# Mutating a nanobody against a bacterial transcriptional repressor

The target is a transcriptional repressor from a Bacteroidia bacterium, possibly a single domain of it. The site spans helices near the start of the chain, neighbouring loops and part of a strand.

All structures and outcomes here are computed from models of the interface, and none is measured.

Target sequence: MDVHKHILRDKISTGGLKVTPQRVAILETLVQMKNHPTADNIYSKLQKQQPNISLGTVYKTLETLATHGIINKVNTDTGLLRYDAITENHHHLICIDKQDISDYFDQDLDRLLTEYFTHHPIPGFTIKHLKLHIIGSFTRNHKH

Starting nanobody: EVQLVESGGGLVQAGGSLRLSCVASGIDIRELLLAWYRQPPGNERDWVATIFEEFTRYADSVKGRFTVSRDNAKNTLYLQMNSLEPEDTATYYCWDGRNDIWGQGTLVTVSS

Predicted starting complex, target first:
Amino acid sequence: MDVHKHILRDKISTGGLKVTPQRVAILETLVQMKNHPTADNIYSKLQKQQPNISLGTVYKTLETLATHGIINKVNTDTGLLRYDAITENHHHLICIDKQDISDYFDQDLDRLLTEYFTHHPIPGFTIKHLKLHIIGSFTRNHKH
Amino acid sequence: EVQLVESGGGLVQAGGSLRLSCVASGIDIRELLLAWYRQPPGNERDWVATIFEEFTRYADSVKGRFTVSRDNAKNTLYLQMNSLEPEDTATYYCWDGRNDIWGQGTLVTVSS
């Protein structure tokens, strides 16, 4: 259980941040959550184990982790900022229901996108990432 | 449903090598914090190795001998075990740390 915290410490350190108990705890909480949580969602879960932590501290820590590439922000049309512990490049399925965001990994799509821009470069612009928001809905009684 | 299935266990002489596989279904392993555990006969389950994205960590008893890796195209986690010792005899399990799901295990027996 605690042995897996060392791998999270490695990720924080590789991102150029000093490893602190609060940064590890917030990252661990985000890693365990599967639903692209908001800062409030992370705060509510973490507060059960660390009742002295403030929402402000959680918000500032998430911002710092994101700025250093340790986690990603997921912006939606709702204006509520969500967070993703997975920094390996991928896409998101955004259900018409604004509360449902799923990870979407598709190596063939990534290759197609990369090949397109290799042959159609954007003048004067260097692409770092290509991330799609694929907006739709799941069919009745079908789970991805 | 999410399932993990281990394979590749067997009988091997000390000093030998084995590669264990853990095939995931129902989820993409890139979403997961994955680990190997082992349970020696009559003992508790012990941590062996963890992988999350490009990061890996190993128990001291296996450092330098075991290597954990992923093949994303096959949705498979591997444990390469070299320089095996009789003390490595155990049932080996893969574990999905985000969903708390275990495989059924694969038995490794290292004879002297």

Numbering runs sequentially along each chain, without an antibody scheme. Target residues are labelled as such, and all others belong to the nanobody. Each round mutates the parent, the best design so far.

## Round 1: Asp28 to Thr, Leu33 to Trp, Arg57 to Pro

In CDR1, Asp28 touches target Phe105, and Leu33 target His4 and Val31. In CDR2, Arg57 lies against target His6 and Ile7 and salt-bridges target Asp10. What do these mutations do?

Prediction: The modelled interface deteriorates severely, and no reliable pose remains. Tryptophan may be too bulky, or proline may distort the backbone.

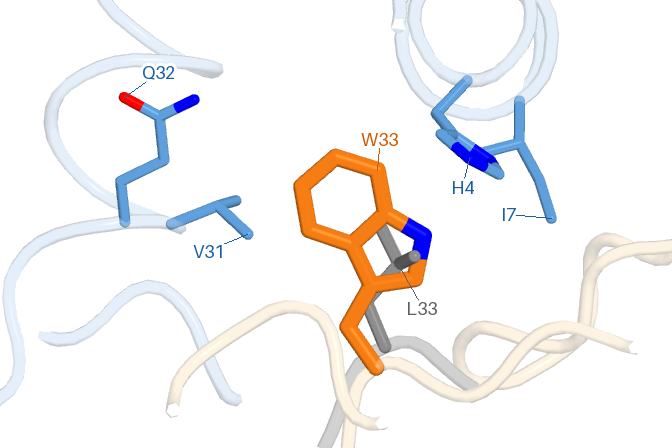
Leu33 to Trp, overlaid on the parent's pose, with the old side chain gray, the new one orange and target His4, Ile7 and Val31 blue. The close-ups each come from a single predicted structure, whose polar contacts are dashed; the description keeps to bonds found in a majority of the models.

## Round 2: Arg30 to Lys, Glu31 to Tyr, Leu33 to Glu

Arg30 touches target Glu88 and Phe105, Glu31 sits by the like-charged target Asp103, and Leu33 meets target His4 and Val31. How does this altered CDR1 fare?

Prediction: It gives a far poorer predicted binder that cannot be placed with confidence. A charge at the nonpolar position 33 plausibly outweighs any relief of repulsion at 31.

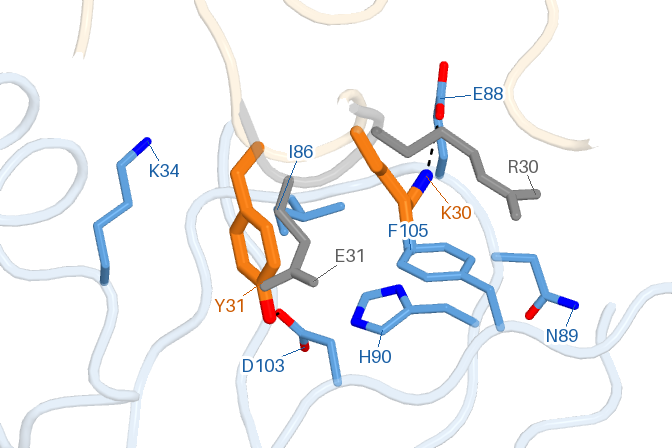
Glu31 to Tyr and Arg30 to Lys near target Glu88, Asp103 and Phe105.

## Round 3: Arg57 to Leu, Arg98 to Gln

Arg57 pairs with target Asp10, while Arg98 in CDR3 hydrogen-bonds to the backbone of target Val31 and Met33. What follows when both become neutral?

Prediction: Predicted affinity decreases sharply, and the pose becomes uncertain. This parent may have too little other contact to spare the arginines.

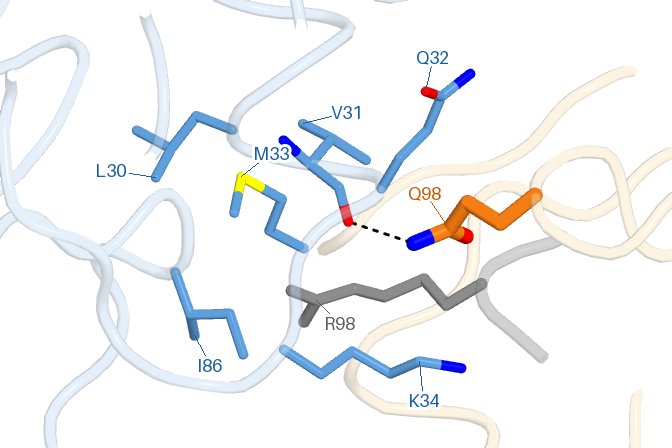
Arg98 to Gln beside target Val31, Gln32, Met33 and Lys34.

## Round 4: Phe55 to Thr, Trp95 to Ser, Asn99 to Glu

Phe55 in CDR2 covers target Ile7, Asp10, Lys11 and Thr14. In CDR3, Trp95 touches target His4 and Asn99 hydrogen-bonds to target Lys34. What is the effect?

Prediction: The modelled interface deteriorates greatly, leaving no dependable pose. Small polar side chains probably cannot replace the aromatic cover over the helix.

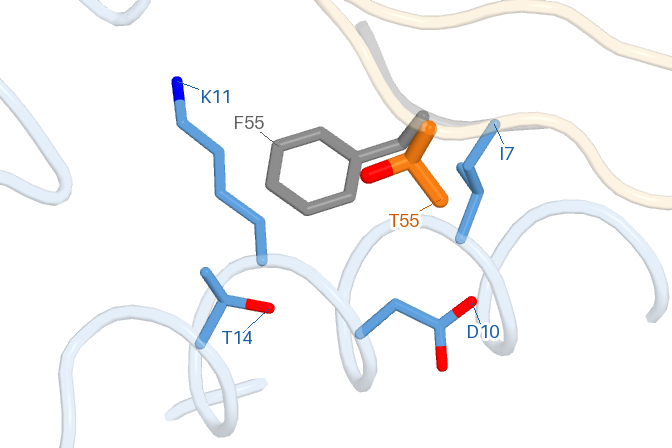
Phe55 to Thr, overlaid on the parent's pose, by target Ile7, Asp10, Lys11 and Thr14.

## Round 5: Arg30 to Ser, Arg57 to Ala, Arg98 to Ser

These arginines reach target Glu88, target Asp10 and the backbone around target Val31, respectively. How do short side chains compare?

Prediction: Predicted affinity decreases steeply, with no settled pose. Serine and alanine are presumably too short to reach the same partners.

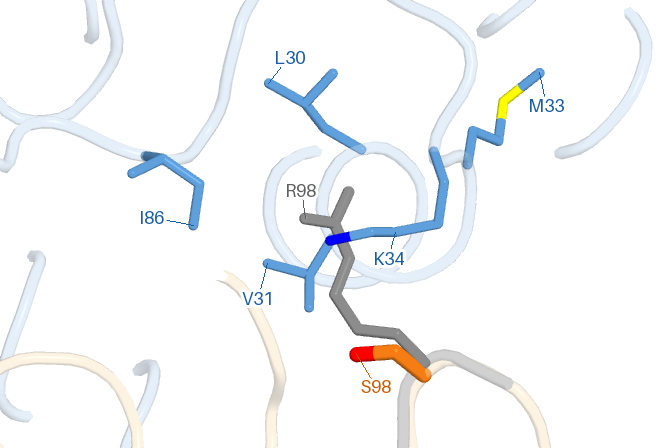
Arg98 to Ser near target Val31, Met33 and Lys34.

## Round 6: Thr50 to Ile, Phe55 to Ala

Thr50 in CDR2 hydrogen-bonds to target His4 and touches target Ile7, while Phe55 rests farther along that helix. What results?

Prediction: This is a much poorer predicted binder. Ile50 touches target Val3, His4 and Ile7 without the hydrogen bond, and framework Tyr37 also loses its bond to target His4. Ala55 reaches only target Ile7. Lost polar bonds and reduced cover could both contribute.

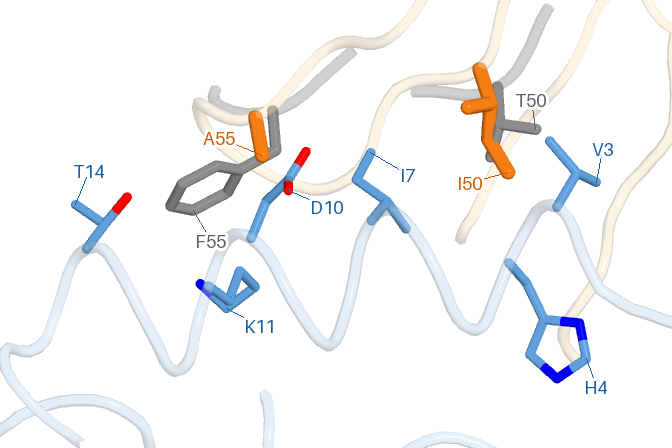
Phe55 to Ala and Thr50 to Ile along target His4, Ile7 and Lys11.

## Round 7: Leu33 to Gly, Thr50 to Ser

Both residues contact target His4, with Leu33 also meeting target Val31 and Thr50 target Ile7. What does trimming them do?

Prediction: The modelled interface deteriorates drastically, and no trustworthy pose emerges. Removing these carbons likely leaves a gap against the helices.

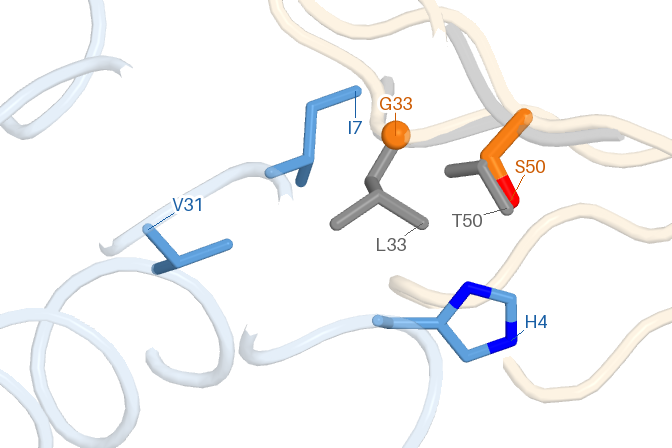
Leu33 to Gly and Thr50 to Ser, overlaid on the parent's pose, by target His4, Ile7 and Val31.

## Round 8: Asp28 to Glu, Phe55 to Tyr, Asn99 to Tyr

Asp28 touches target Phe105, Phe55 covers the first helix, and Asn99 bonds to target Lys34. How do larger replacements fare?

Prediction: Predicted affinity decreases. Tyr55 keeps the helix contacts, but Glu28 only grazes target Phe105, and Tyr99 meets target Lys34 without a hydrogen bond. Framework Arg70 loses its salt bridge to target Glu88. These polar losses may explain the decline.

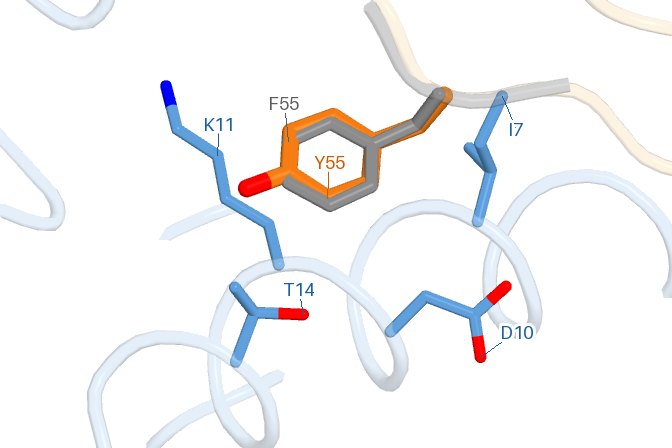
Phe55 to Tyr against target Ile7, Asp10, Lys11 and Thr14.

## Round 9: Leu33 to Arg, Phe55 to Gln, Asn99 to Gln

Leu33 and Phe55 make nonpolar contacts with target Val31 and Ile7, respectively, and Asn99 bonds to target Lys34. What happens with long polar replacements?

Prediction: The variant is a far poorer predicted binder, lacking a reliable pose. Burying arginine or glutamine against hydrophobic surface probably costs too much in lost hydration.

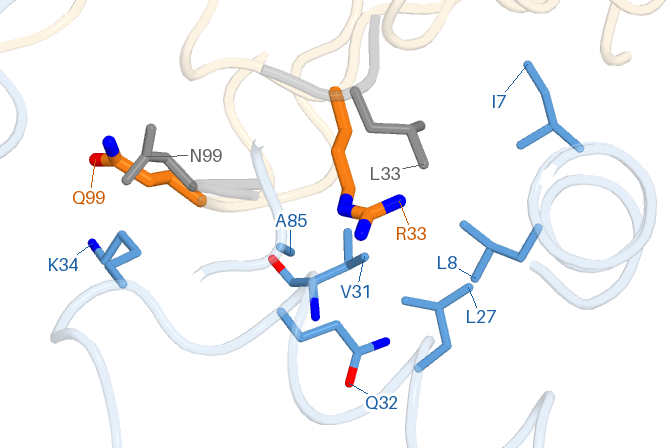
Leu33 to Arg and Asn99 to Gln, overlaid on the parent's pose, near target Leu8, Val31 and Lys34.

## Round 10: Asp28 to Gly, Phe55 to Tyr

Asp28 leans on target Phe105, and Phe55 on target Ile7, Asp10, Lys11 and Thr14. What does this pair do?

Prediction: Predicted affinity decreases greatly. Tyr55 retains its neighbours, but Gly28 makes no lasting contact. Glu53 and Arg98 lose bonds to the target backbone, and Arg30 replaces Arg70 in pairing with target Glu88. Glycine may loosen CDR1, though the contacts hardly explain so large a drop.

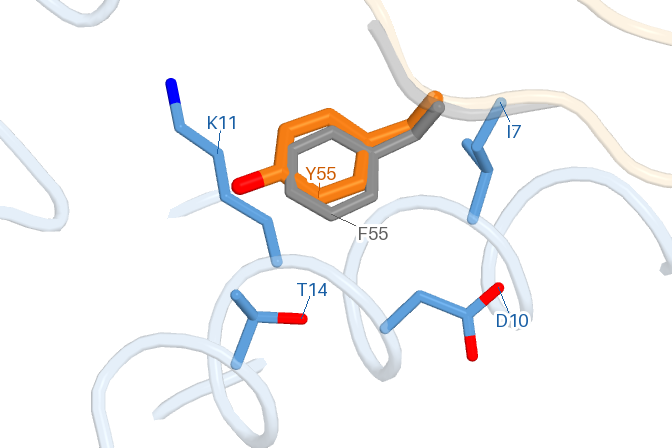
Phe55 to Tyr beside target Ile7, Asp10, Lys11 and Thr14.

## Round 11: Asp28 to Asn, Thr56 to Val, Gly97 to Phe

Asp28 touches target Phe105, Thr56 in CDR2 grazes target Ile7 and Asp10, and Gly97 in CDR3 has no stable partner. What changes?

Prediction: The modelled interface improves, and this variant becomes the parent. Phe97 lies against target His4, Glu28, Val31 and Gln32, and Leu33 gains target Ile7 and Leu8, although Tyr37 leaves target His4. Asn28 and Val56 make only faint contact. The new ring seems the likeliest contributor, but it is not tested alone.

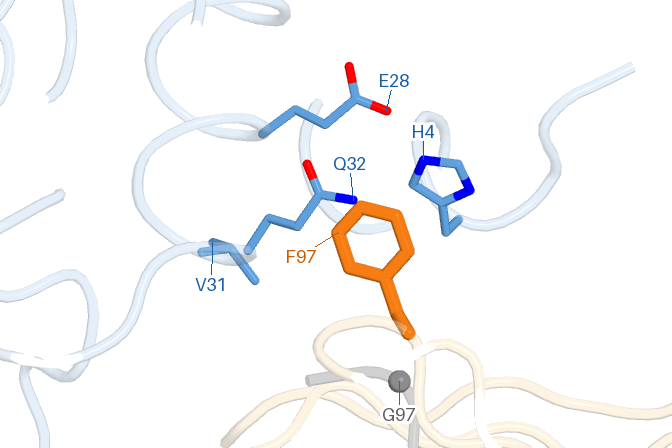
Gly97 to Phe among target His4, Glu28, Val31 and Gln32.

## Round 12: Glu54 to Pro, Phe55 to Tyr

Glu54 in CDR2 has no regular target contact, while Phe55 covers the first helix. How does the loop respond?

Prediction: Predicted affinity decreases sharply. Pro54 stays clear of the target, Tyr55 loses target Asp10, and Glu53 trades its salt bridge with target Lys11 for a backbone hydrogen bond. Phe52 also loses target Ile86, suggesting that proline reshapes CDR2, though tyrosine may contribute.

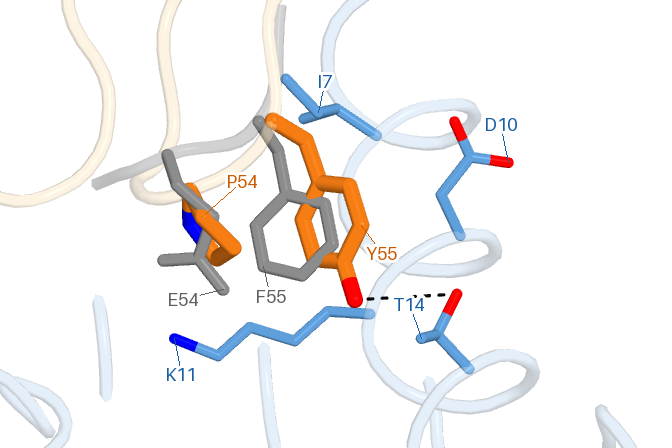
Phe55 to Tyr and Glu54 to Pro near target Ile7, Asp10 and Lys11.

## Round 13: Asn28 to Tyr, Phe55 to Leu

Asn28 brushes target Phe105, and Phe55 stretches from target Ile7 to Thr14. What comes of adding one ring and removing another?

Prediction: Predicted affinity is about unchanged, and the parent stays. Tyr28 rests on target Phe105, while Leu55 keeps target Ile7, Asp10 and Lys11 but misses Thr14. Glu54 and Arg70 gain salt bridges to target Lys11 and Glu88, respectively, so gains may offset losses.

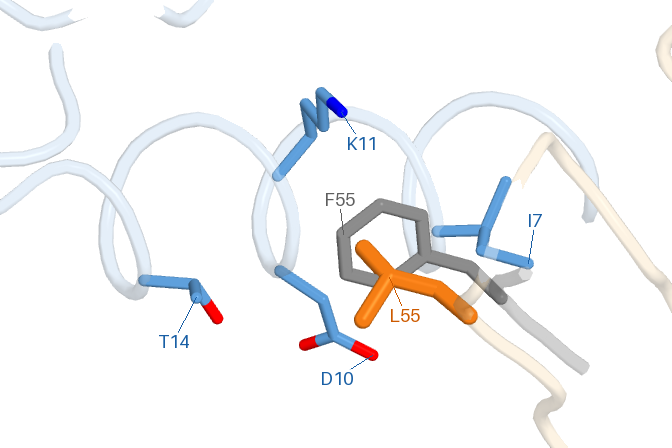
Phe55 to Leu beside target Ile7, Asp10, Lys11 and Thr14.

## Round 14: Asn28 to Thr, Arg30 to Ser, Phe97 to Tyr

Asn28 brushes target Phe105, Arg30 salt-bridges target Glu88, and Phe97 meets target His4, Glu28, Val31 and Gln32. How do hydroxyl-bearing replacements fare?

Prediction: The result is a poorer predicted binder. Tyr97 adds hydrogen bonds to target Glu28 and Gln32, and Thr28 remains marginal. Ser30 gives up the salt bridge, although Arg70 picks it up. Losing Arg30 or partly burying the tyrosine hydroxyl may cost more than the new bonds return.

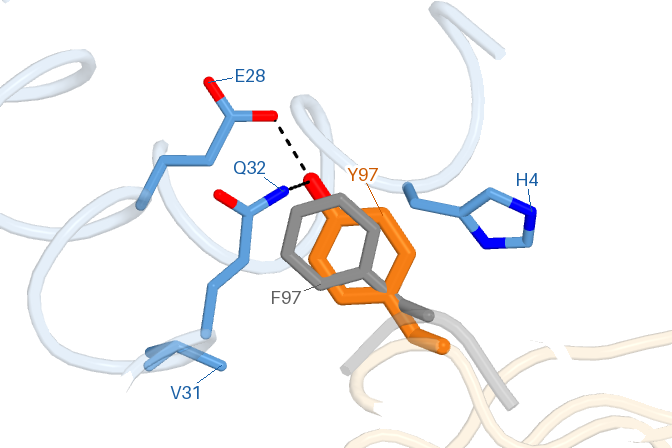
Phe97 to Tyr among target His4, Glu28, Val31 and Gln32.

## Round 15: Phe55 to Leu, Asn99 to Val

Phe55 covers the first helix, and Asn99 hydrogen-bonds to target Lys34. What do aliphatic side chains do here?

Prediction: The modelled interface holds roughly level, and the parent is kept. Leu55 again misses target Thr14, and Val99 scarcely reaches target Lys34. Leucine apparently supplies enough nonpolar cover, and the hydrogen bond seems dispensable.

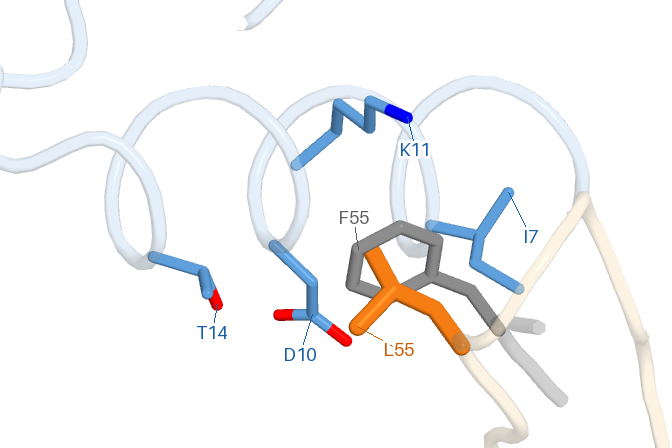
Phe55 to Leu facing target Ile7, Asp10, Lys11 and Thr14.

## Round 16: Glu31 to Leu, Arg98 to Gln

Glu31 sits close to target Asp103. Arg98 bonds to the backbone of target Val31 and touches target Gln32 and Lys34. What does removing both charges do?

Prediction: Predicted affinity increases, and both mutations carry forward. Leu31 contacts target Asp103 and Phe105. Gln98 keeps the backbone bond and also leans on target Val31, though Asn99 loses its hydrogen bond. Each mutation plausibly eases repulsion, near target Asp103 and Lys34 respectively.

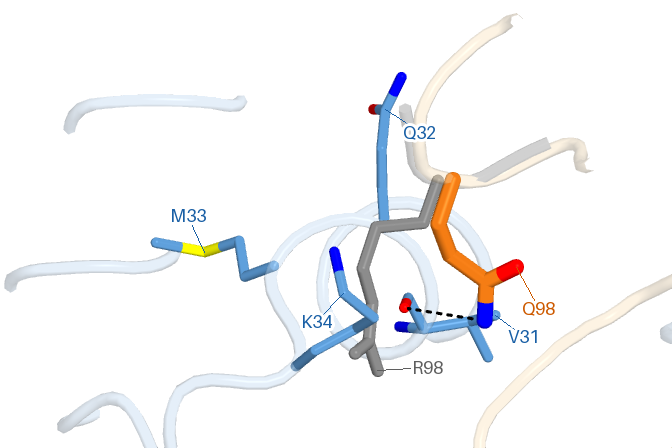
Arg98 to Gln against target Val31, Gln32, Met33 and Lys34.

## Round 17: Leu33 to Glu, Phe55 to Asn, Phe97 to Ser

Leu33 touches target His4, Ile7 and Leu8, Phe55 covers the same helix, and Phe97 spans target His4 and Val31. What follows from making them polar?

Prediction: The modelled interface deteriorates severely, with no credible pose. The likely cause is the loss of much of its hydrophobic centre.

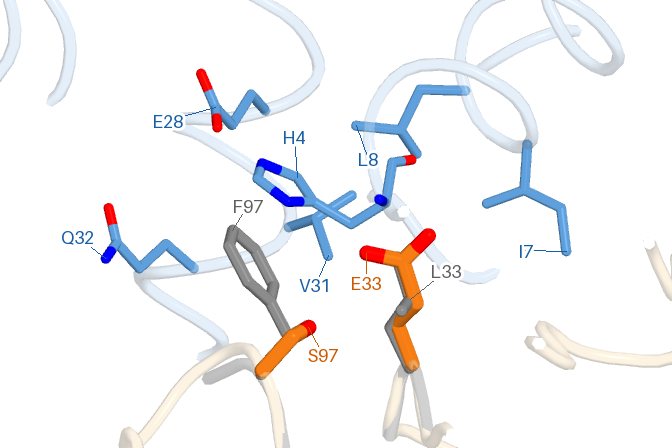
Leu33 to Glu and Phe97 to Ser, overlaid on the parent's pose, near target His4, Ile7, Leu8 and Val31.

## Round 18: Arg57 to Leu, Asn99 to Asp

Arg57 touches target His6 and salt-bridges target Asp10, while Asn99 now only skims target Lys34. How does this pair fare?

Prediction: It makes a better predicted binder, which becomes the parent. Leu57 gives up the salt bridge but lies against target His6 and Ile7, and Asp99 forms a salt bridge with target Lys34. Either could drive the gain. Leu57 and Gln98, damaging together in round 3, now coexist, perhaps because added contacts such as those of Phe97 support the pose.

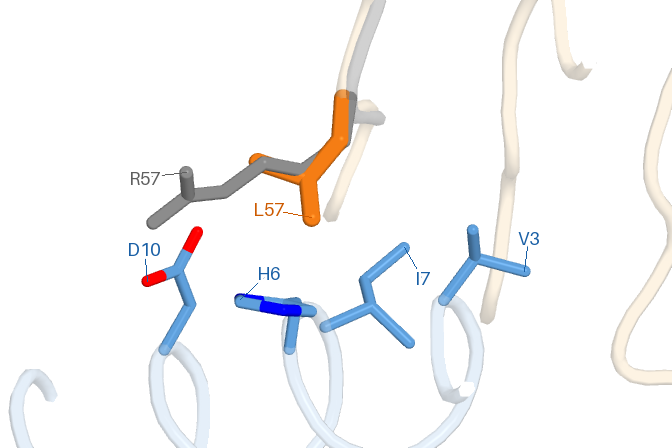
Arg57 to Leu beside target Val3, His6, Ile7 and Asp10.

## The resulting design

The round 18 variant is the best overall and a far better predicted binder than the start. It carries Asp28 to Asn, Glu31 to Leu, Thr56 to Val, Arg57 to Leu, Gly97 to Phe, Arg98 to Gln and Asn99 to Asp.

Final sequence: EVQLVESGGGLVQAGGSLRLSCVASGINIRLLLLAWYRQPPGNERDWVATIFEEFVLYADSVKGRFTVSRDNAKNTLYLQMNSLEPEDTATYYCWDFQDDIWGQGTLVTVSS

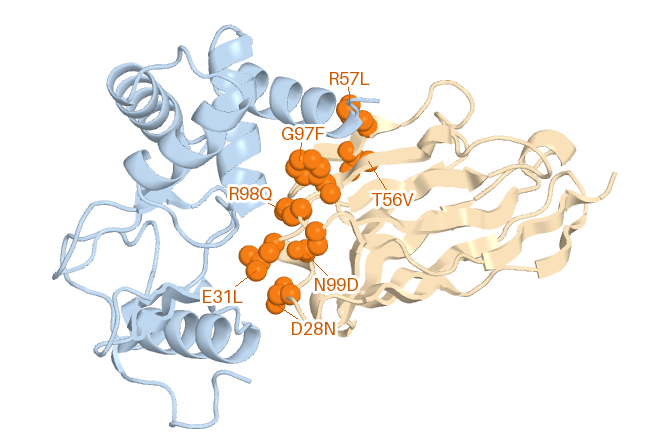
The final complex, with the target pale blue, the nanobody pale orange and side chains that differ from the start as orange spheres.

## What this target wants

The predictions favor hydrophobic cover over the target's helices: leucine at 33, phenylalanine at 52 and 97, phenylalanine or leucine at 55 and, in that setting, leucine at 57. Around this centre they favor complementary charges, with Arg30, Glu53 and Asp99 facing target Glu88, Lys11 and Lys34, respectively. Neutral Leu31 and Gln98 suit spots where the original residues neighbour like charges.

They disfavor charged, very bulky or absent side chains at 33, small or polar ones at 55, and proline in CDR2. Every variant with Tyr55 or a replacement for Thr50 also fares worse. Because the mutations come in groups, these preferences are inferences and may shift with the parent.